# Designing a minibinder against LptC

The binder covers an exposed β-strand edge of LptC and the neighbouring sheet face, where aromatic and other nonpolar side chains lie near acidic ones. LptC, from Gammaproteobacteria, helps carry lipopolysaccharide toward the outer membrane.

Target sequence: MSKRRWIGLLLIAVAALSWWLQRSAEPASQQVFEQMQHEPDYYMDEFELTSFNLAGKPAHKLYADNMKHYAHDGSVELERPHLVVFRDEDEFWDIRAESGRVLNGGETVLLQGEVIILRITSTSAEALQIYTSDLTVHPHVKYVETAAAVKIKDERGVTTAIGMRADLRQRRVALLSEVRGTYEPQSH

Starting binder, 67 residues: MSEEEPKYIARAKGYFEVENKNGRKVRVRVELYLDENGRVYVRATAEGAVPRRFVEAAAELLMLLAQ

Folding the sequences together gives this model.
């Protein structure tokens, strides 16, 4: 390799680096701020959020021991999230996890650790309990999925599986593999 | 007669820690309200303690749950 070609490549690299540094160069305070973008830009303790329906009554309530917002990707982390979804006057869903993360402007919600989903109604016949360890929620399309082990308890018995997909609008649940059921006889 | 309160579709509440002039951490109670036009209103016990980015992120959470 000739020295002229090596020098030319070096000059091109230096020019590209200088140009890149000028475009990327920011005041030291901005650089420190960008390096701290993996830290929350704000947080709330004892976080509580309520949304309301058209009648002015609560539709959803979300609680968390801590909420952290991250500026670089707009994500939100929740400690011990607890979501209550009101369906009717006498029906609500109670959803709890050890941690949660809201991604992509709320298109994806991850619930992690022990995840417990309860359907609470005025009658025990419609009660439902779902236990899993990781749950992905797509709120806009009301779709829920997990690849983890799932345990579903209702008045008819207990069902276990590996993996689940649920369409909450159509009230359809698909269990993906290793589906096992144990049913209790109906009372006579 | 007084003006009616703005109709709002979501509300968030929580505590935020700030340092006062003496270097001590103080808890500030914050309330955020989202109206049907997408405007966010802030009420705080310690005035001026809420960063704008906090308001923007809480508004995103409010809008997520209001859908």
């Amino acid at each position: 390799m000739s020295k002229r070609r090596w020098i030319g490549l070096l000059l091109i690299a230096v020019a590209a680096l200088s140009w890149w540094l000028q475009r990327s160069a920011e005041p030291a305070s901005q650089q420190v701020f960008e390096q701290m973008q993996h830290e929350p830009d704000y947080y709330m303790d004892e976080f509580e959020l309520t949304s309301f329906n058209l009648a002015g009554k609560p539709a959803h309530k979300l609680y968390a021991d801590n909420m952290k917002h991250y500026a670089h990707d707009g994500s939100v982390e929740l400690e011990r999230p607890h979501l209550v979804v009101f369906r009717d006057e006498d029906e609500f869903w109670d959803i709890r996890a050890e941690s949660g993360r809201v991604l992509n402007g709320g298109e994806t919600v991850l619930l992690q650790g022990e995840v417990i989903i309860l359907r609470i109604t005025s009658t025990s016949a419609e009660a439902l309990q779902i236990y899993t360890s990781d749950l992905t929620v797509h709120p806009h399309v009301k779709y829920v999925e997990t690849a983890a082990a799932v345990k579903i308890k209702d008045e008819r018995g207990v069902t276990t599986a590996i993996g689940m997909r649920a369409d909450l609008r159509q009230r359809r649940v698909a269990l993906l593999s290793e589906v096992r059921g144990t049913y209790e006889p109906q009372s006579h | 007669m007084s003006e009616e309160e703005p109709k709002y579709i979501a509300r968030a509440k929580g505590y935020f820690e700030v340092e006062n002039k003496n270097g001590r951490k103080v808890r500030v109670r914050v309330e955020l309200y989202l109206d049907e036009n997408g405007r966010v209103y802030v009420r705080a016990t310690a005035e001026g303690a809420v960063p704008r980015r906090f308001v923007e992120a809480a508004a995103e959470l409010l809008m997520l749950l209001a859908q």

The binder's first strand pairs with that edge, and its helix rests on the sheet. All structures and binding outcomes here are computational predictions, with no experimental measurement behind them. Each design alters the incumbent, the best binder so far, and is compared with it.

## Design 1: Lys13Gly

Binder Lys13 packs against target Glu48, and their backbones hydrogen-bond. Does Lys13Gly do anything to predicted binding?

Result: Yes, it weakens it, and the incumbent stays. No reliable pose emerges. Glycine probably loosens the strand as well as removing the packing.

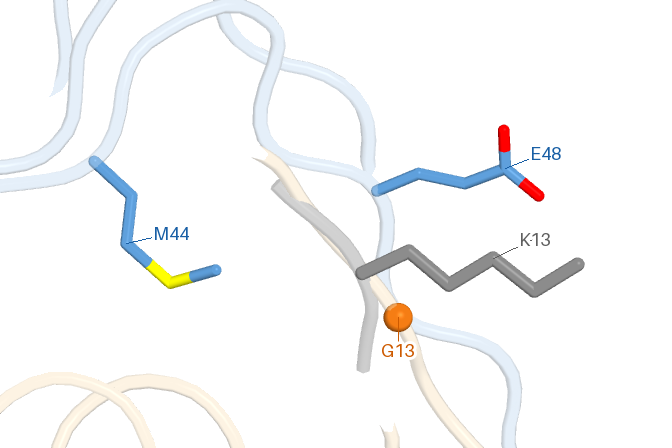
Lys13Gly overlaid on the incumbent's pose near target Met44 and Glu48, with the old side chain gray, the new orange and target residues blue. Here and below, any dashes link polar atoms that lie close in one sampled model; the text counts only contacts that most of the models share.

## Design 2: Ala12Met and Ala66Ser

Binder Ala12, in the first strand, contacts target Phe47 and Leu49; helix residue Ala66 grazes target Ser51. How would Ala12Met with Ala66Ser change engagement?

Result: Predicted engagement strengthens, and both changes carry forward. Met12 additionally reaches target Met44, while Ser66 still only grazes Ser51. Fuller nonpolar packing is a plausible cause, though neither change is tested alone.

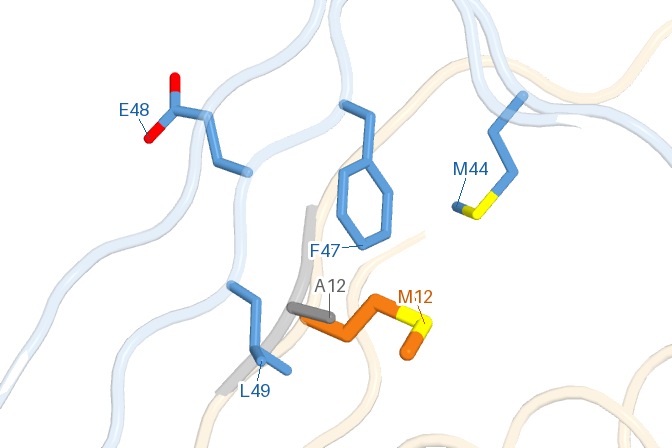
Ala12Met beside target Met44, Phe47, Glu48 and Leu49.

## Design 3: Met12Gln

Binder Met12 lies against target Met44, Phe47 and Leu49. Is Met12Gln likely to harm binding?

Result: Yes, it is predicted to be harmful, so Met12 stays. Glutamine keeps Met44 and Phe47 but loses Leu49. Its polar amide probably suits this greasy patch poorly despite its similar length.

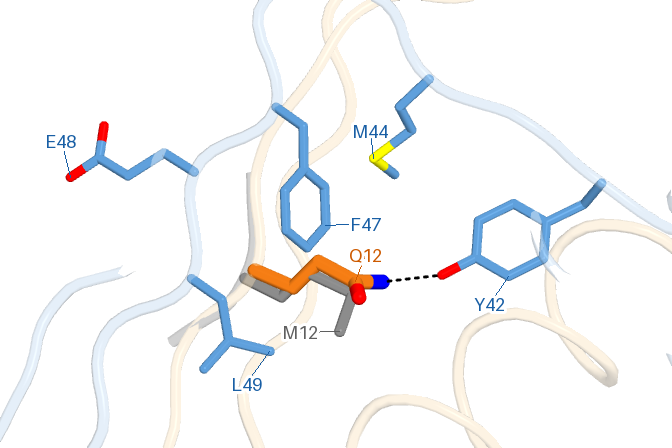
Met12Gln with target Tyr42, Met44, Phe47, Glu48 and Leu49.

## Design 4: Tyr15Val

Binder Tyr15 pairs its backbone with target Asp45 and packs against Asp45 and Glu46. Would Tyr15Val be a step backward?

Result: No, it is a predicted step forward and joins the incumbent. Valine keeps those contacts, while binder Arg27 and Arg29 gain salt bridges to target Asp45 and Glu46, respectively. A small, strand-favoring residue may give the arginines room.

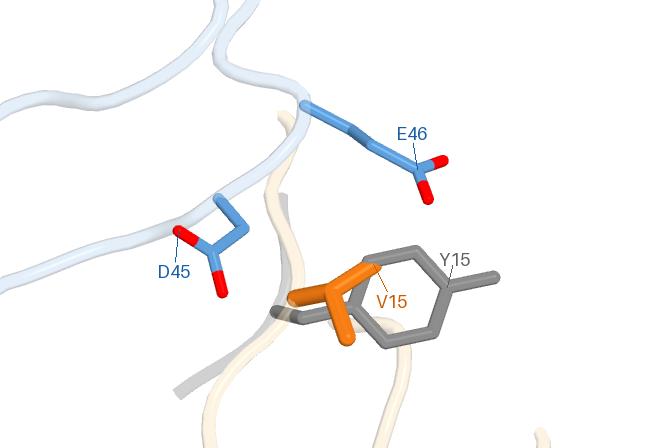
Tyr15Val next to target Asp45 and Glu46.

## Design 5: Lys13His and Leu65Pro

Binder Lys13 now also forms a salt bridge with target Glu48, and helix residue Leu65 rests on target Leu49. Do Lys13His and Leu65Pro affect predicted binding?

Result: Yes, they weaken it, and neither is kept. His13 retains only the backbone bond, and Pro65 leaves Leu49, just brushing target Glu107. Lost packing at either position, or proline distorting the helix, could be responsible.

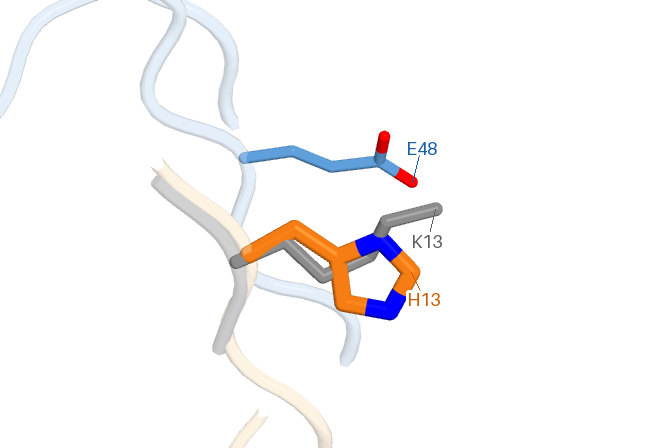
Lys13His beside target Glu48.

## Design 6: Lys13Gln

Binder Lys13 holds target Glu48 through backbone pairing, packing and charge. How would Lys13Gln change engagement?

Result: Predicted engagement is essentially unchanged, so lysine stays. Glutamine preserves the pairing and packing, with a hydrogen bond replacing the salt bridge. A long polar side chain seems sufficient without the charge.

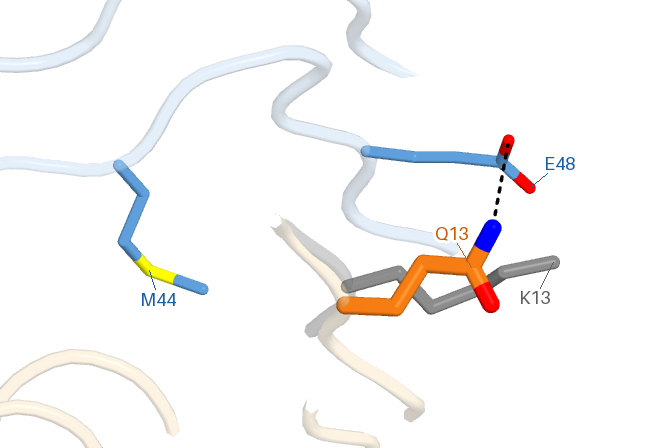
Lys13Gln near target Met44 and Glu48.

## Design 7: Lys13Glu and Leu62Phe

Binder Lys13 bridges to target Glu48, while helix residue Leu62 lightly contacts target Leu49. Are Lys13Glu and Leu62Phe likely to be harmful?

Result: Yes, the predicted harm is large, and both are dropped. No dependable pose is found. Glutamate might repel Glu48 and phenylalanine might crowd the interface, but their effects cannot be separated.

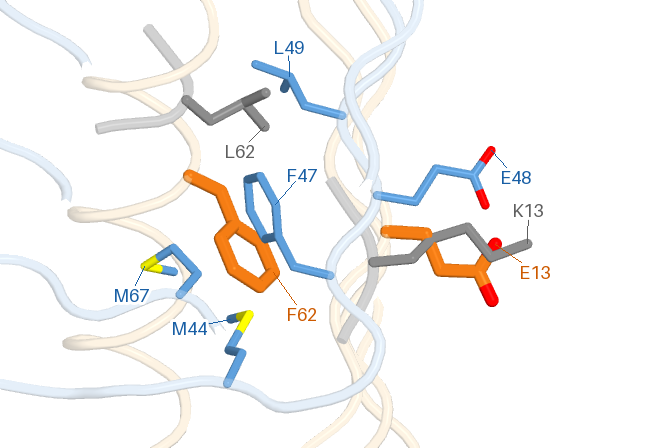
Lys13Glu and Leu62Phe overlaid on the incumbent's pose, with target Met44, Phe47, Glu48, Leu49 and Met67.

## Design 8: Gly14Trp

Binder Gly14, in the pairing strand, makes only glancing contact with target residues Met44 through Phe47. Would Gly14Trp set the binder back?

Result: No, the prediction improves, giving a new incumbent. Trp14 packs against target Met44, and binder Leu62 settles onto target Leu49, although binder Lys13 and Arg27 lose salt bridges to Glu48 and Asp45. The ring probably fills vacant nonpolar space, and replacing glycine may steady the strand.

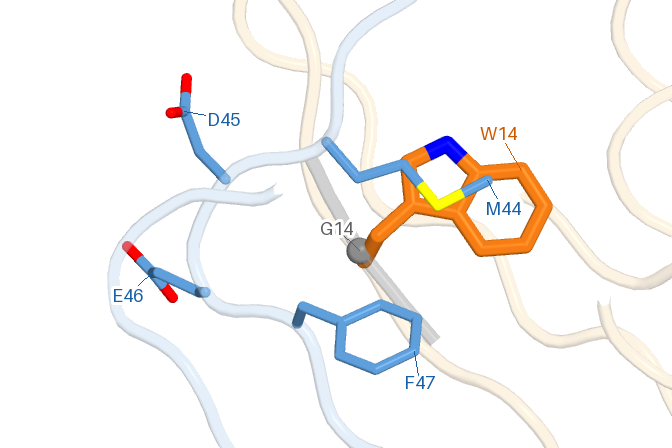
Gly14Trp alongside target Met44, Asp45, Glu46 and Phe47.

## Design 9: Lys13Val

In this incumbent, binder Lys13 pairs with and packs against target Glu48. Does Lys13Val do anything to binding?

Result: Yes, it greatly weakens predicted binding and is discarded. Only the backbone bond survives at this position, and binder Arg29 and Leu62 lose their contacts with target Glu46 and Leu49. Valine favors strands but seems too short to lie along Glu48.

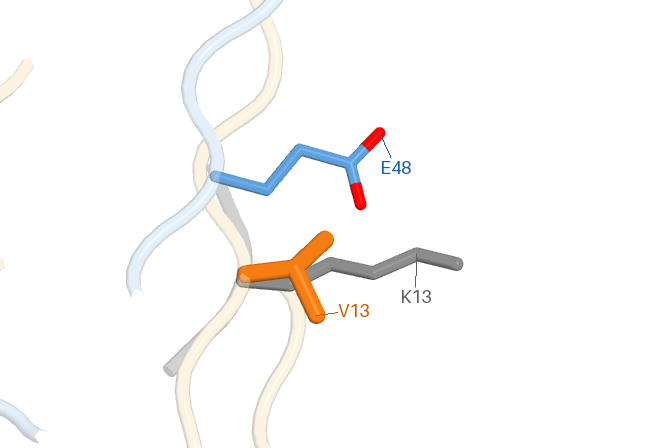
Lys13Val beside target Glu48.

## Design 10: Ile9Val

Binder Ile9 makes a backbone hydrogen bond with target Phe52. How would Ile9Val change engagement?

Result: Modelled engagement stays about level, and the incumbent stands. Valine keeps the bond, which probably depends little on side-chain length.

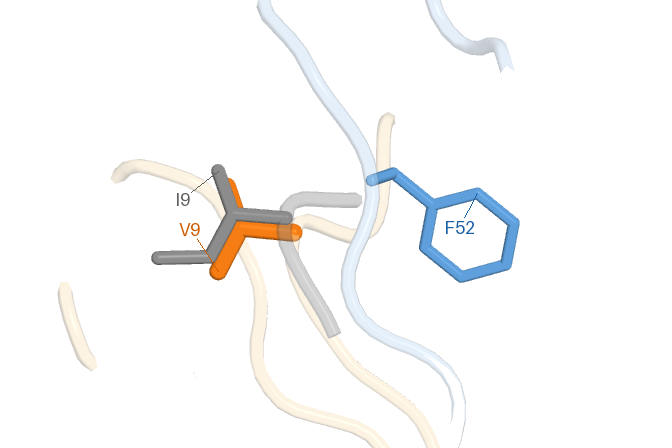
Ile9Val near target Phe52.

## Design 11: Arg53Trp

Binder Arg53, on the helix, has no persistent target contact. Is Arg53Trp likely to be harmful?

Result: No, it is predicted to be beneficial and is carried forward. Trp53 packs against target Tyr42, though binder Leu62 slips off target Leu49. The added aromatic contact plausibly anchors this end of the helix.

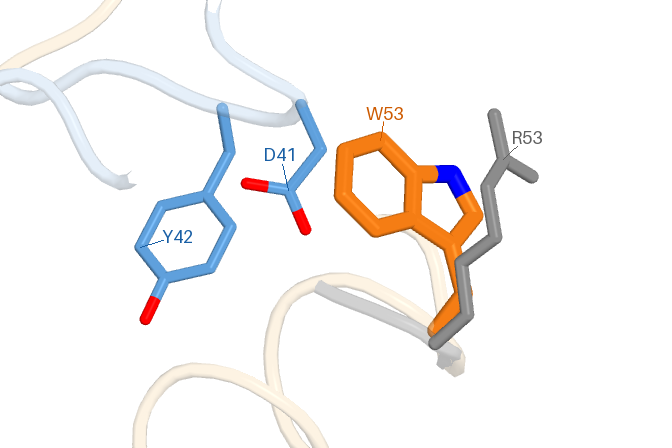
Arg53Trp beside target Asp41 and Tyr42.

## Design 12: Phe54Leu

Binder Phe54, also on the helix, contacts target Tyr42 and Met44. Would Phe54Leu be a step backward?

Result: Yes, predicted binding worsens, so phenylalanine stays. Leucine keeps Tyr42 but misses Met44; binder Met12 also loses target Leu49, and binder Lys7 its bond to target Leu54. The larger ring seems necessary to span the patch.

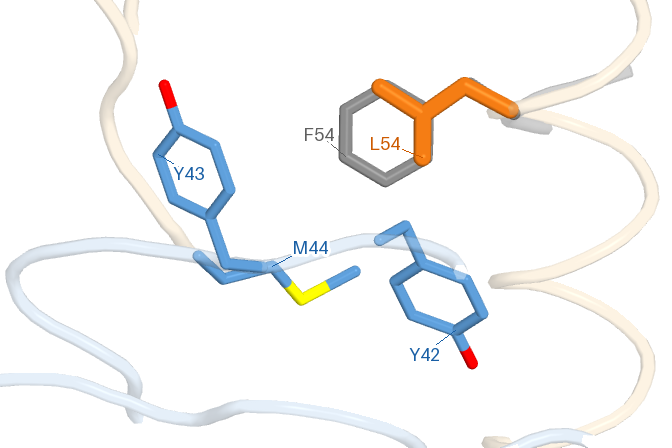
Phe54Leu with target Tyr42, Tyr43 and Met44.

## Design 13: Lys7Arg and Ala58Leu

Binder loop residue Lys7 hydrogen-bonds to the backbone of target Leu54, and helix residue Ala58 skims target Met44. Do Lys7Arg and Ala58Leu affect binding?

Result: Yes, predicted binding falls sharply, and neither is kept. The model finds no convincing pose. Leucine might overfill the space beside Met44, but this pair alone cannot show which change matters.

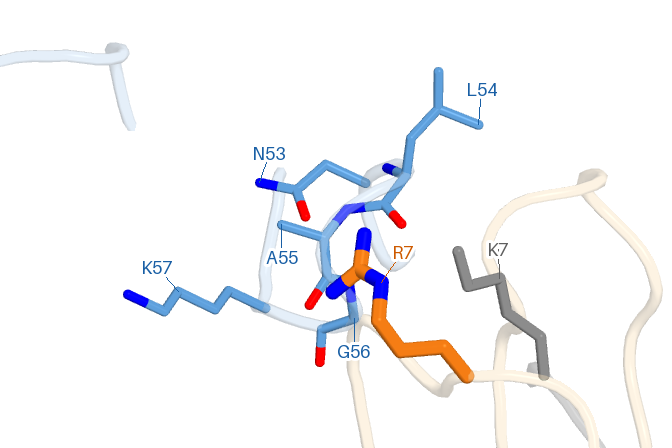
Lys7Arg overlaid on the incumbent's pose, near target Asn53, Leu54, Ala55, Gly56 and Lys57.

## Design 14: Tyr8Val and Lys13Val

Binder loop residue Tyr8 rests on target Phe52, and binder Lys13 packs against target Glu48 with its salt bridge restored. How would Tyr8Val with Lys13Val change engagement?

Result: Predicted engagement is far weaker, and both are dropped. The pose becomes uncertain. Lys13Val was very damaging alone and could account for this, leaving the effect of Tyr8Val unknown.

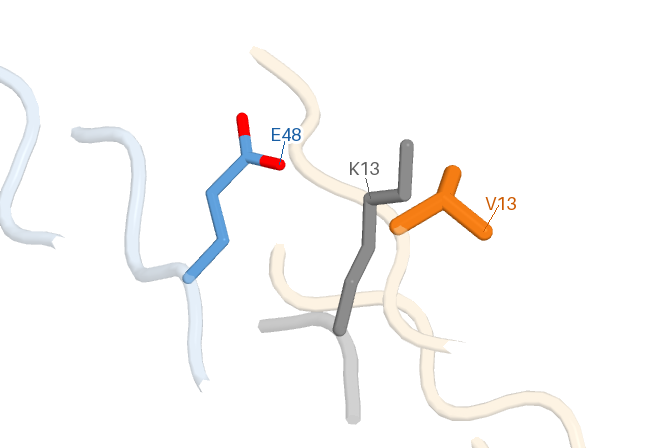
Lys13Val overlaid on the incumbent's pose beside target Glu48.

## Design 15: Ile9Val

Binder Ile9 still pairs its backbone with target Phe52. Is Ile9Val likely to be harmful now that the binder carries Trp53?

Result: No, it is again predicted to be neutral, and isoleucine stays. The bond persists, suggesting that either branched residue serves.

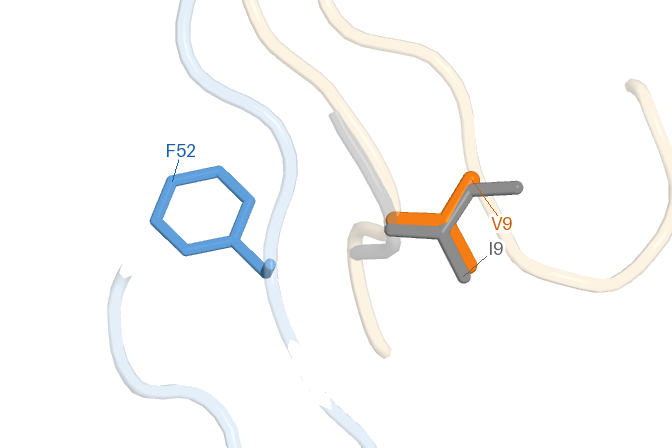
Ile9Val next to target Phe52.

## Design 16: Lys7Arg

Binder Lys7 donates a hydrogen bond to the backbone of target Leu54. Would Lys7Arg alone be a step backward?

Result: No, the prediction is more like standing still, and lysine remains. Arginine makes no lasting contact, so that bond appears dispensable. This points to Ala58Leu as the likely problem in Design 13.

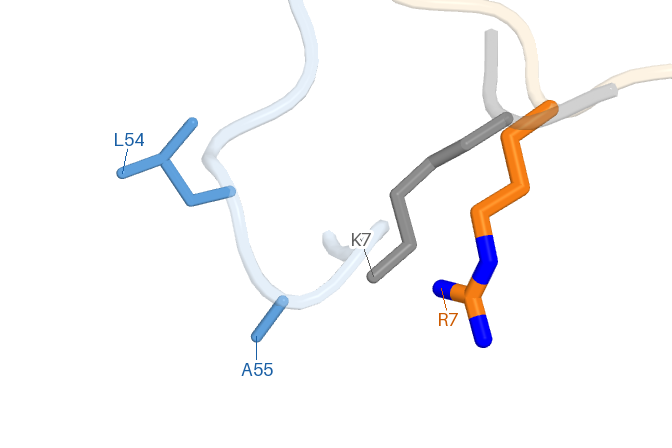
Lys7Arg near target Leu54 and Ala55.

## Design 17: Leu64Glu

Binder helix residue Leu64 lies against Gly105 in a target loop. Does Leu64Glu do anything to predicted binding?

Result: Not really; it is neutral, and the incumbent stands. Glutamate also packs against Gly105, suggesting that this contact tolerates charge.

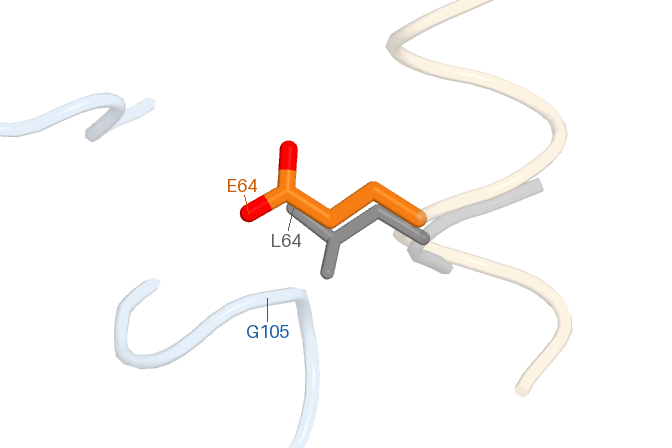
Leu64Glu beside target Gly105.

## The overall best

Design 11 is the best, carrying Ala12Met, Gly14Trp, Tyr15Val, Arg53Trp and Ala66Ser. It is predicted to bind far better than the starting binder, with a confidently modelled interface.

Final sequence: MSEEEPKYIARMKWVFEVENKNGRKVRVRVELYLDENGRVYVRATAEGAVPRWFVEAAAELLMLLSQ

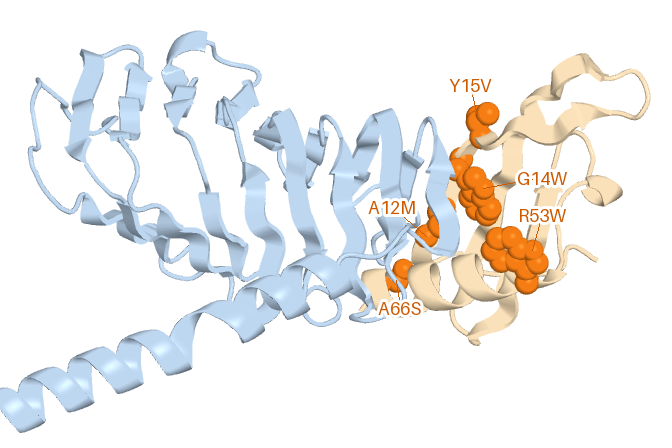
The final complex, with the target pale blue, the binder pale orange and side chains that differ from the start as orange spheres.

## What LptC wants from a binder

The predictions favor an edge strand in which binder positions 9, 11, 13 and 15 pair with the backbone of target Phe52, Thr50, Glu48 and Asp45. Position 13 does best with a long polar side chain, lysine or glutamine, lying along Glu48. Valine is preferred to tyrosine at 15, with binder Arg27 and Arg29 forming salt bridges to target Glu46.

On the sheet, they favor large nonpolar binder residues: Met12 over target Met44, Phe47 and Leu49, Trp14 on Met44, Trp53 on Tyr42, and Phe54 across Tyr42 and Met44. Binder positions 7, 9 and 64 tolerate the changes tried singly.

The predictions argue against glycine or valine at binder position 13, glutamine at 12, leucine at 54 and probably extra bulk at 58. His13 with Pro65, and Glu13 with Phe62, are disfavored as pairs, with the individual effects unresolved.